User: The target is the DUF448 domain-containing protein from Dietzia.

Target sequence: MRVRHDQQQSAAEVRGPVRTCVGCRRRDSDSRLLRIVLDPRAAALSPDPGRRAVGRGAWVHRDQRCITTALDRKAFTRSLRITGNVSHDAISEVLETLSS

Starting antibody Fv, numbered sequentially along each chain: VH: QVQLVESGGGVVRPGRSLRLSCAASGFTLSDYYMNWVRQAPGKGLEWVAYISRSGIVKYYRDSVKGRFTISRDDSKNTLYLQMNSLRTEDTAVYYCARQPNDFDPDPNPQDGMDVWGLGTTVTVSS VL: DIVMTQSPLSLSVTPGEPASISCRSSQSVLESSGDNILDWYLQKPGHSPQLLIYLASNRASGVPDRFSGSGSGTEYTLKISRVEAEDVGVYYCMQSNLHPYTFGQGTKLEIK

Folding the sequences together gives this model.
Amino acid sequence: MRVRHDQQQSAAEVRGPVRTCVGCRRRDSDSRLLRIVLDPRAAALSPDPGRRAVGRGAWVHRDQRCITTALDRKAFTRSLRITGNVSHDAISEVLETLSS
Amino acid sequence: QVQLVESGGGVVRPGRSLRLSCAASGFTLSDYYMNWVRQAPGKGLEWVAYISRSGIVKYYRDSVKGRFTISRDDSKNTLYLQMNSLRTEDTAVYYCARQPNDFDPDPNPQDGMDVWGLGTTVTVSS
Amino acid sequence: DIVMTQSPLSLSVTPGEPASISCRSSQSVLESSGDNILDWYLQKPGHSPQLLIYLASNRASGVPDRFSGSGSGTEYTLKISRVEAEDVGVYYCMQSNLHPYTFGQGTKLEIK
Repeated sequence: MRVRHDQQQSAAEVRGPVRTCVGCRRRDSDSRLLRIVLDPRAAALSPDPGRRAVGRGAWVHRDQRCITTALDRKAFTRSLRITGNVSHDAISEVLETLSS
Repeated sequence: QVQLVESGGGVVRPGRSLRLSCAASGFTLSDYYMNWVRQAPGKGLEWVAYISRSGIVKYYRDSVKGRFTISRDDSKNTLYLQMNSLRTEDTAVYYCARQPNDFDPDPNPQDGMDVWGLGTTVTVSS
Repeated sequence: DIVMTQSPLSLSVTPGEPASISCRSSQSVLESSGDNILDWYLQKPGHSPQLLIYLASNRASGVPDRFSGSGSGTEYTLKISRVEAEDVGVYYCMQSNLHPYTFGQGTKLEIK
């Protein structure tokens, strides 16, 4: 495990809930992360920027590298403990918004 | 012993298609992000396309979107670039290049395009 | 698109003397995780590009320690402490923080 700015930042910069980005595996304030949830009716992963969805969440930086890594490693489905197939289309749409 | 070898280049007329292949040896292709980068004669390097490890995420430079398709066949350890509707401005040497995964189990994280192929030449002329 | 601007575009250096190449990006290439996602490549005459520096300051495997990279945000520098004849070629910076990945124009290094 690398020595991270997380150890140095814990004293000064981070307030409120802290989560681990499932892409880069670094901790950050949840205000800097995007919450992803399962929408079970659509069998799909869904961004939850308003944080209103009930249930377990996975957290990721709004960052092309973090989201790409999370998709590649199936980190969303693993973190959300999903055992079936689910659509990632909504997450791919988030990636498209970041290139602009 | 790590190597990338491109093939499939040639001389074609505008509007035709070519399929480039990039055969990987000495490493497992599915552990890496892969890129195509091109270089027109006498010009600098120009990134063309990217595919993530699993193939779920692909990106293209704007000038090739809709015409080029990047893909990978991990069972053959081979990367592809399908180039349709070729134009004279697509004339270049095409390189494939691997890009390490930041979360590789190896404890030394790496980045950058650390292995490049030898290149294959595509000439589009009338 | 992030525009990468190199300076100088051409450099002629006496063997044994230092060289410095700068690269400026039109916007920050600092990733959310804290890394500066900036590479340096050398293309020797007649050869494929080879990675010299990644994450702004890390030398790639096999690269001599006379090569060093520095910088953050929008300003980056590649330094060669003592130029050797084998260093001849074109040097490129590239950002890989945001697609599309973009290269600088290249800096041609020659020996006087």

Advisor: All structures and binding outcomes here are computed predictions, not experimental measurements.

User: What does light-chain S33D do as the first step?

Advisor: It is predicted to diminish binding. Ser33 in CDR-L1 rests against target Cys24 and makes a backbone hydrogen bond with target Arg26. Aspartate might seem a good partner for that arginine, but the variant cannot be placed reliably on the target. Perhaps a larger, charged side chain fits poorly here.

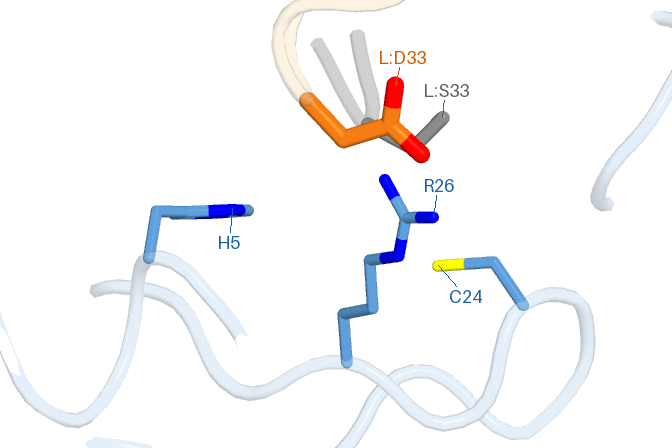
Light-chain S33D overlaid on the earlier pose, with the old side chain gray, the new one orange, and target His5, Cys24 and Arg26 blue. Each close-up shows one of several predicted models, with close polar atoms joined by dashes; the text follows the consensus of the predictions, so the two can differ.

User: What about heavy-chain I56W?

Advisor: The predicted effect is negative. Ile56 in CDR-H2 makes a hydrophobic contact with Leu71 on a target helix. With tryptophan, no dependable binding arrangement emerges, possibly because its rings need more room.

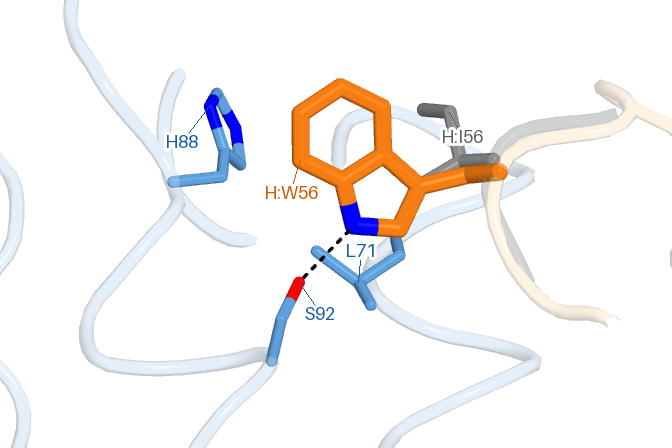
Heavy-chain I56W with target Leu71, His88 and Ser92.

User: And heavy-chain F103E?

Advisor: This mutation is predicted to diminish binding. Phe103 in CDR-H3 lies against target Gly23, Cys24 and Thr69. Glutamate leaves the complex uncertain, plausibly because it brings a charge to an uncharged patch that the ring covered.

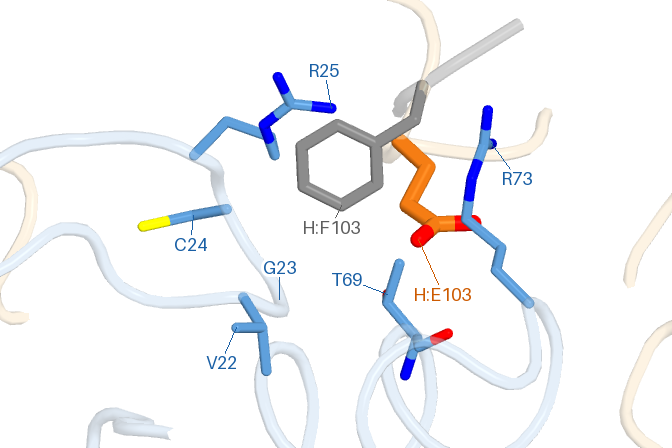
Heavy-chain F103E overlaid on the earlier pose, near target Gly23, Cys24 and Thr69.

User: How does heavy-chain V57D fare?

Advisor: Its predicted effect is negative. Valine at this CDR-H2 position nestles against target Thr68 and Leu95. Aspartate yields no trustworthy placement, and burying a carboxylate beside leucine is probably costly.

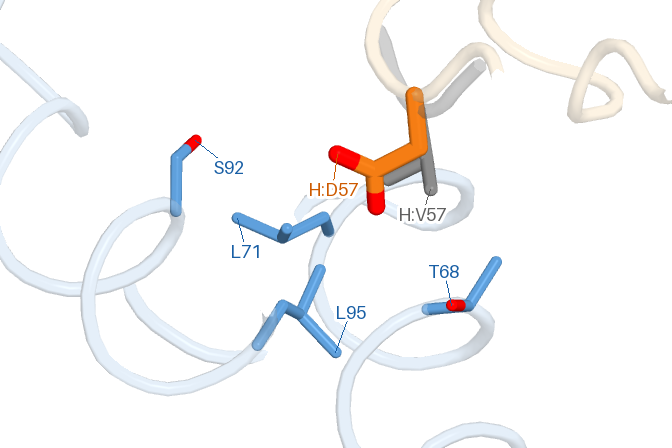
Heavy-chain V57D overlaid on the earlier pose, near target Thr68, Leu71 and Leu95.

User: What about alanine there, heavy-chain V57A?

Advisor: It too is predicted to diminish binding, and its contacts cannot be assigned. Alanine is nonpolar but may be too short to reach target Thr68 and Leu95 as valine does.

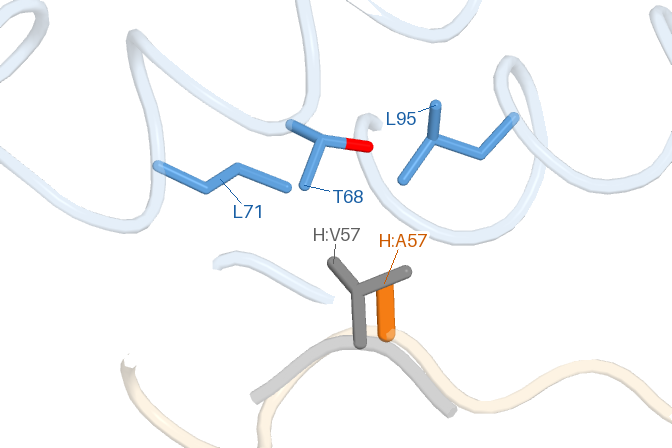
Heavy-chain V57A with target Thr68, Leu71 and Leu95.

User: What happens with heavy-chain S54R?

Advisor: The predicted effect is negative. Ser54 in CDR-H2 hydrogen-bonds to target Asp72 through both backbone and side chain. Arginine could in principle form a salt bridge, yet the antibody's position becomes uncertain. This close fit probably needs a small hydrogen-bond donor.

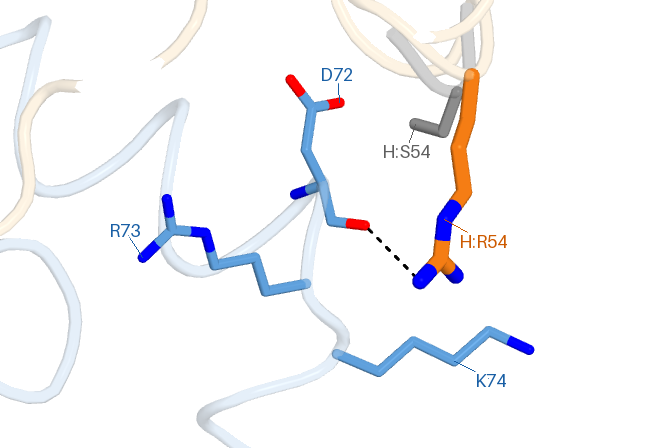
Heavy-chain S54R with target Asp72, Arg73 and Lys74.

User: And heavy-chain Y33W?

Advisor: That step is predicted to diminish binding. Tyr33 in CDR-H1 hydrogen-bonds to target Thr69, whereas the tryptophan variant has no well-defined interface. The wider ring system may be hard to accommodate against this helix.

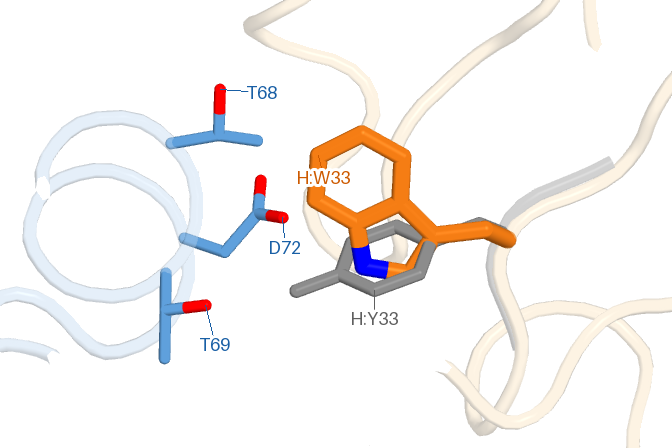
Heavy-chain Y33W overlaid on the earlier pose, near target Thr68, Thr69 and Asp72.

User: What does light-chain L98Q do?

Advisor: It has a negative predicted effect. Leu98 in CDR-L3 leans on target Gln64. Glutamine offers hydrogen-bonding groups, but no reliable complex results, suggesting that leucine's nonpolar packing is more useful here.

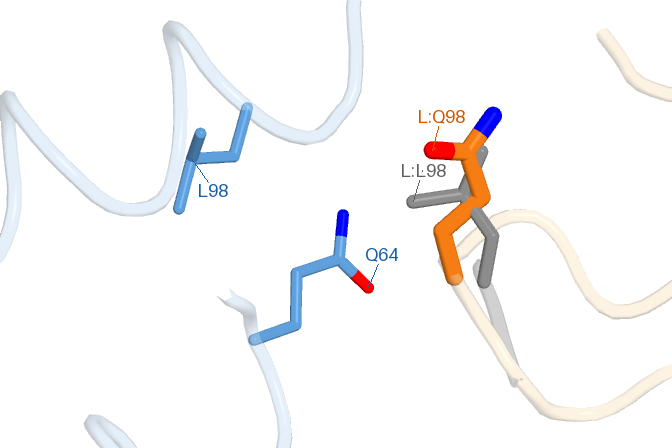
Light-chain L98Q with the target's Gln64 and Leu98.

User: How about heavy-chain V57L?

Advisor: Leucine is predicted to diminish binding. It keeps the hydrophobic character that valine presents to target Thr68 and Leu95, yet the binding geometry becomes doubtful. With aspartate and alanine also unfavorable, the site seems to prefer valine's size and branching.

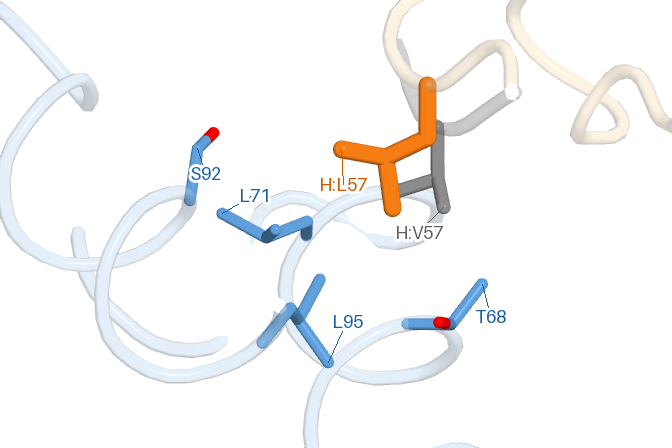
Heavy-chain V57L with target Thr68, Leu71 and Leu95.

User: And light-chain G34A?

Advisor: The predicted effect is negative, so the starting Fv remains the best design so far. Gly34 in CDR-L1 has no consistent target contact and the variant cannot be placed with confidence, so contacts do not explain this. Glycine may permit a loop shape that alanine strains.

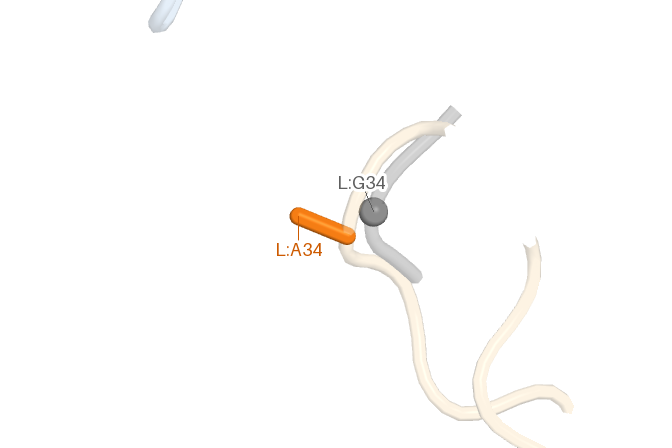
Light-chain G34A overlaid on the earlier pose, with no target residue near enough to draw.

User: What does heavy-chain Y59W do?

Advisor: It is predicted to boost binding greatly. Tyr59 in CDR-H2 only grazes target Gln64 and Leu95, while tryptophan settles against Leu95 and Ser99 on the target's C-terminal helix. Its larger surface probably fills space that tyrosine leaves open. Light-chain Ser32 loses its contact with target His61, but this variant becomes the best design so far.

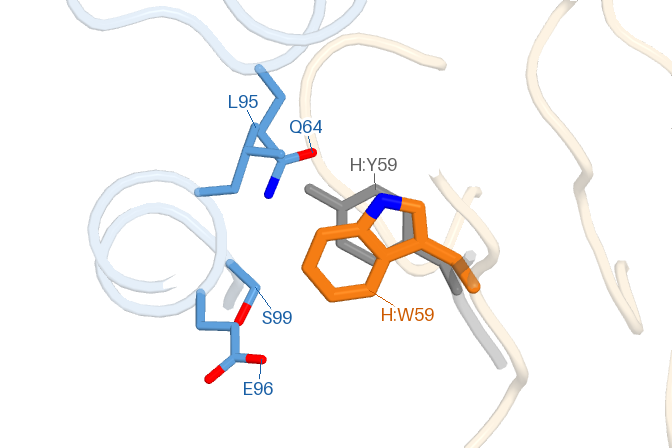
Heavy-chain Y59W with target Gln64, Leu95, Glu96 and Ser99.

User: With that carried forward, what about heavy-chain F103D?

Advisor: The predicted effect is strongly negative, and phenylalanine stays. In the best design so far, it touches target Gly23, Cys24, Arg65, Cys66 and Thr69. Aspartate gives no credible placement despite the nearby arginine. As with glutamate, an acid apparently cannot replace the ring's broad packing.

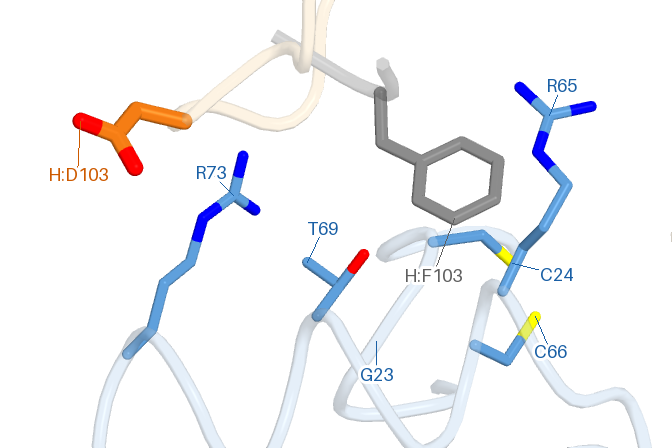
Heavy-chain F103D overlaid on the earlier pose, near target Cys24, Arg65 and Thr69.

User: And heavy-chain Y33N?

Advisor: Predicted binding is about unchanged, so tyrosine is kept. Asparagine gives up the hydrogen bond to target Thr69 and only brushes target Asp72. That bond therefore looks dispensable. Tryptophan's earlier penalty may have come from bulk, although that variant also lacked heavy-chain Trp59.

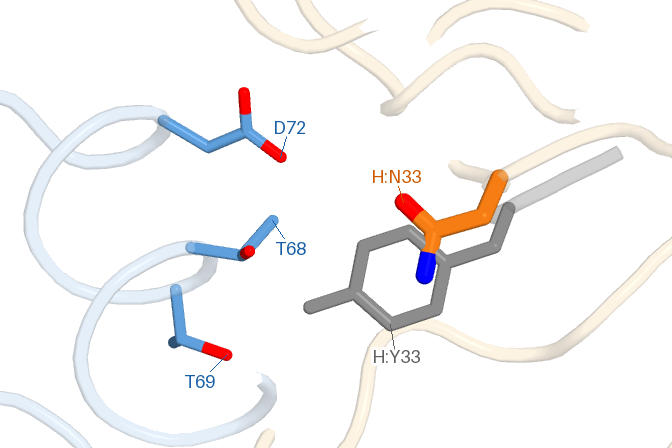
Heavy-chain Y33N with target Thr68, Thr69 and Asp72.

User: How does light-chain E31M fare?

Advisor: Its predicted effect is strongly positive. Glu31 in CDR-L1 lies against target Asp63 and Arg65, which puts its negative charge close to that of Asp63. Methionine keeps both contacts without the charge, probably relieving repulsion.

Elsewhere, heavy-chain Asn101 gains a hydrogen bond to target Arg65, and light-chain Ser32 and Ser33 gain packing against target His61 and Arg26, respectively. Heavy-chain Tyr33 loses its bond to target Thr69, and heavy-chain Phe103 its contact with target Cys66. The mutation joins heavy-chain Y59W in the best design so far.

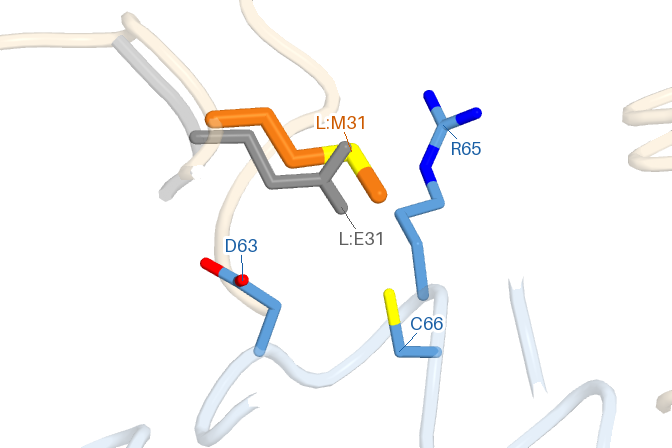
Light-chain E31M with target Asp63, Arg65 and Cys66.

User: What about heavy-chain F103Y?

Advisor: The predicted effect is roughly neutral, so it is not carried forward. Phe103 now rests only on target Arg65. Tyrosine keeps that contact, hydrogen-bonds to the same arginine and reaches target Cys24. Light-chain Ile37 also gains contact with target Arg65, while heavy-chain Tyr33 switches its hydrogen bond from target Asp72 to Thr69. The added contacts bring no clear predicted gain, suggesting that the aromatic ring is what matters.

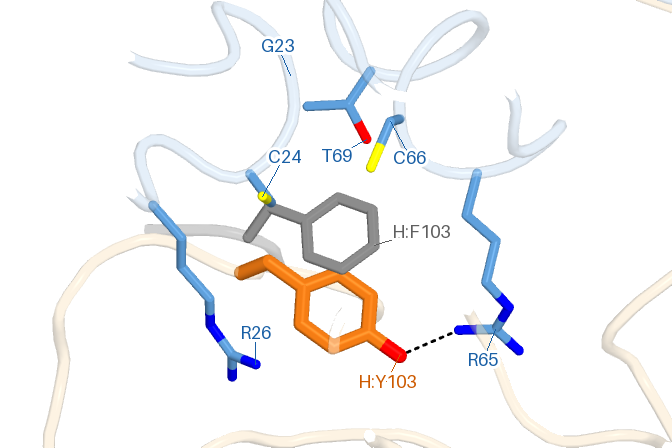
Heavy-chain F103Y with target Cys24, Arg65 and Thr69.

User: Which design is best overall?

Advisor: The one with heavy-chain Y59W + light-chain E31M. It is predicted to bind far better than the start, with a confidently modelled interface.

Its sequence: VH: QVQLVESGGGVVRPGRSLRLSCAASGFTLSDYYMNWVRQAPGKGLEWVAYISRSGIVKWYRDSVKGRFTISRDDSKNTLYLQMNSLRTEDTAVYYCARQPNDFDPDPNPQDGMDVWGLGTTVTVSS VL: DIVMTQSPLSLSVTPGEPASISCRSSQSVLMSSGDNILDWYLQKPGHSPQLLIYLASNRASGVPDRFSGSGSGTEYTLKISRVEAEDVGVYYCMQSNLHPYTFGQGTKLEIK

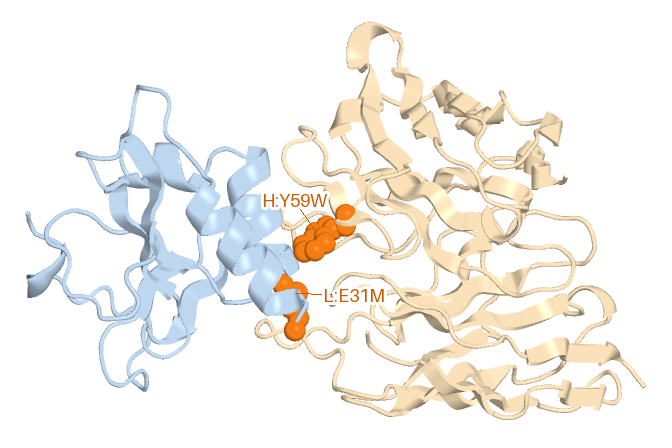
The final complex, target pale blue and antibody pale orange, with the side chains from heavy-chain Y59W + light-chain E31M as orange spheres.

User: What does this target want from a binder?

Advisor: Along the target's helices, the predictions favor nonpolar side chains of particular sizes on the heavy chain: a large Trp59 against target Leu95, Glu96 and Ser99, a compact Val57 against target Thr68 and Leu95, and Ile56 against target Leu71. Near target Arg65, they favor phenylalanine or tyrosine at heavy-chain 103 and uncharged methionine at light-chain 31. Light-chain Leu98 suits target Gln64.

Small hydrogen-bond donors meet the target's acids in the model: heavy-chain Ser52 and Ser54 at Asp72, and light-chain Ser32 at Asp63. Aspartates meet its arginines: heavy-chain Asp111 at Arg65, heavy-chain Asp102 at Arg73, and light-chain Asp35 at Arg26. Of these, only Ser54 is probed by mutation.

On the heavy chain, the predictions disfavor acids at 57 or 103, a smaller or larger residue at 57, tryptophan at 33 or 56, and arginine at 54. On the light chain, they disfavor acids at 31 or 33, alanine in place of Gly34, and glutamine at 98.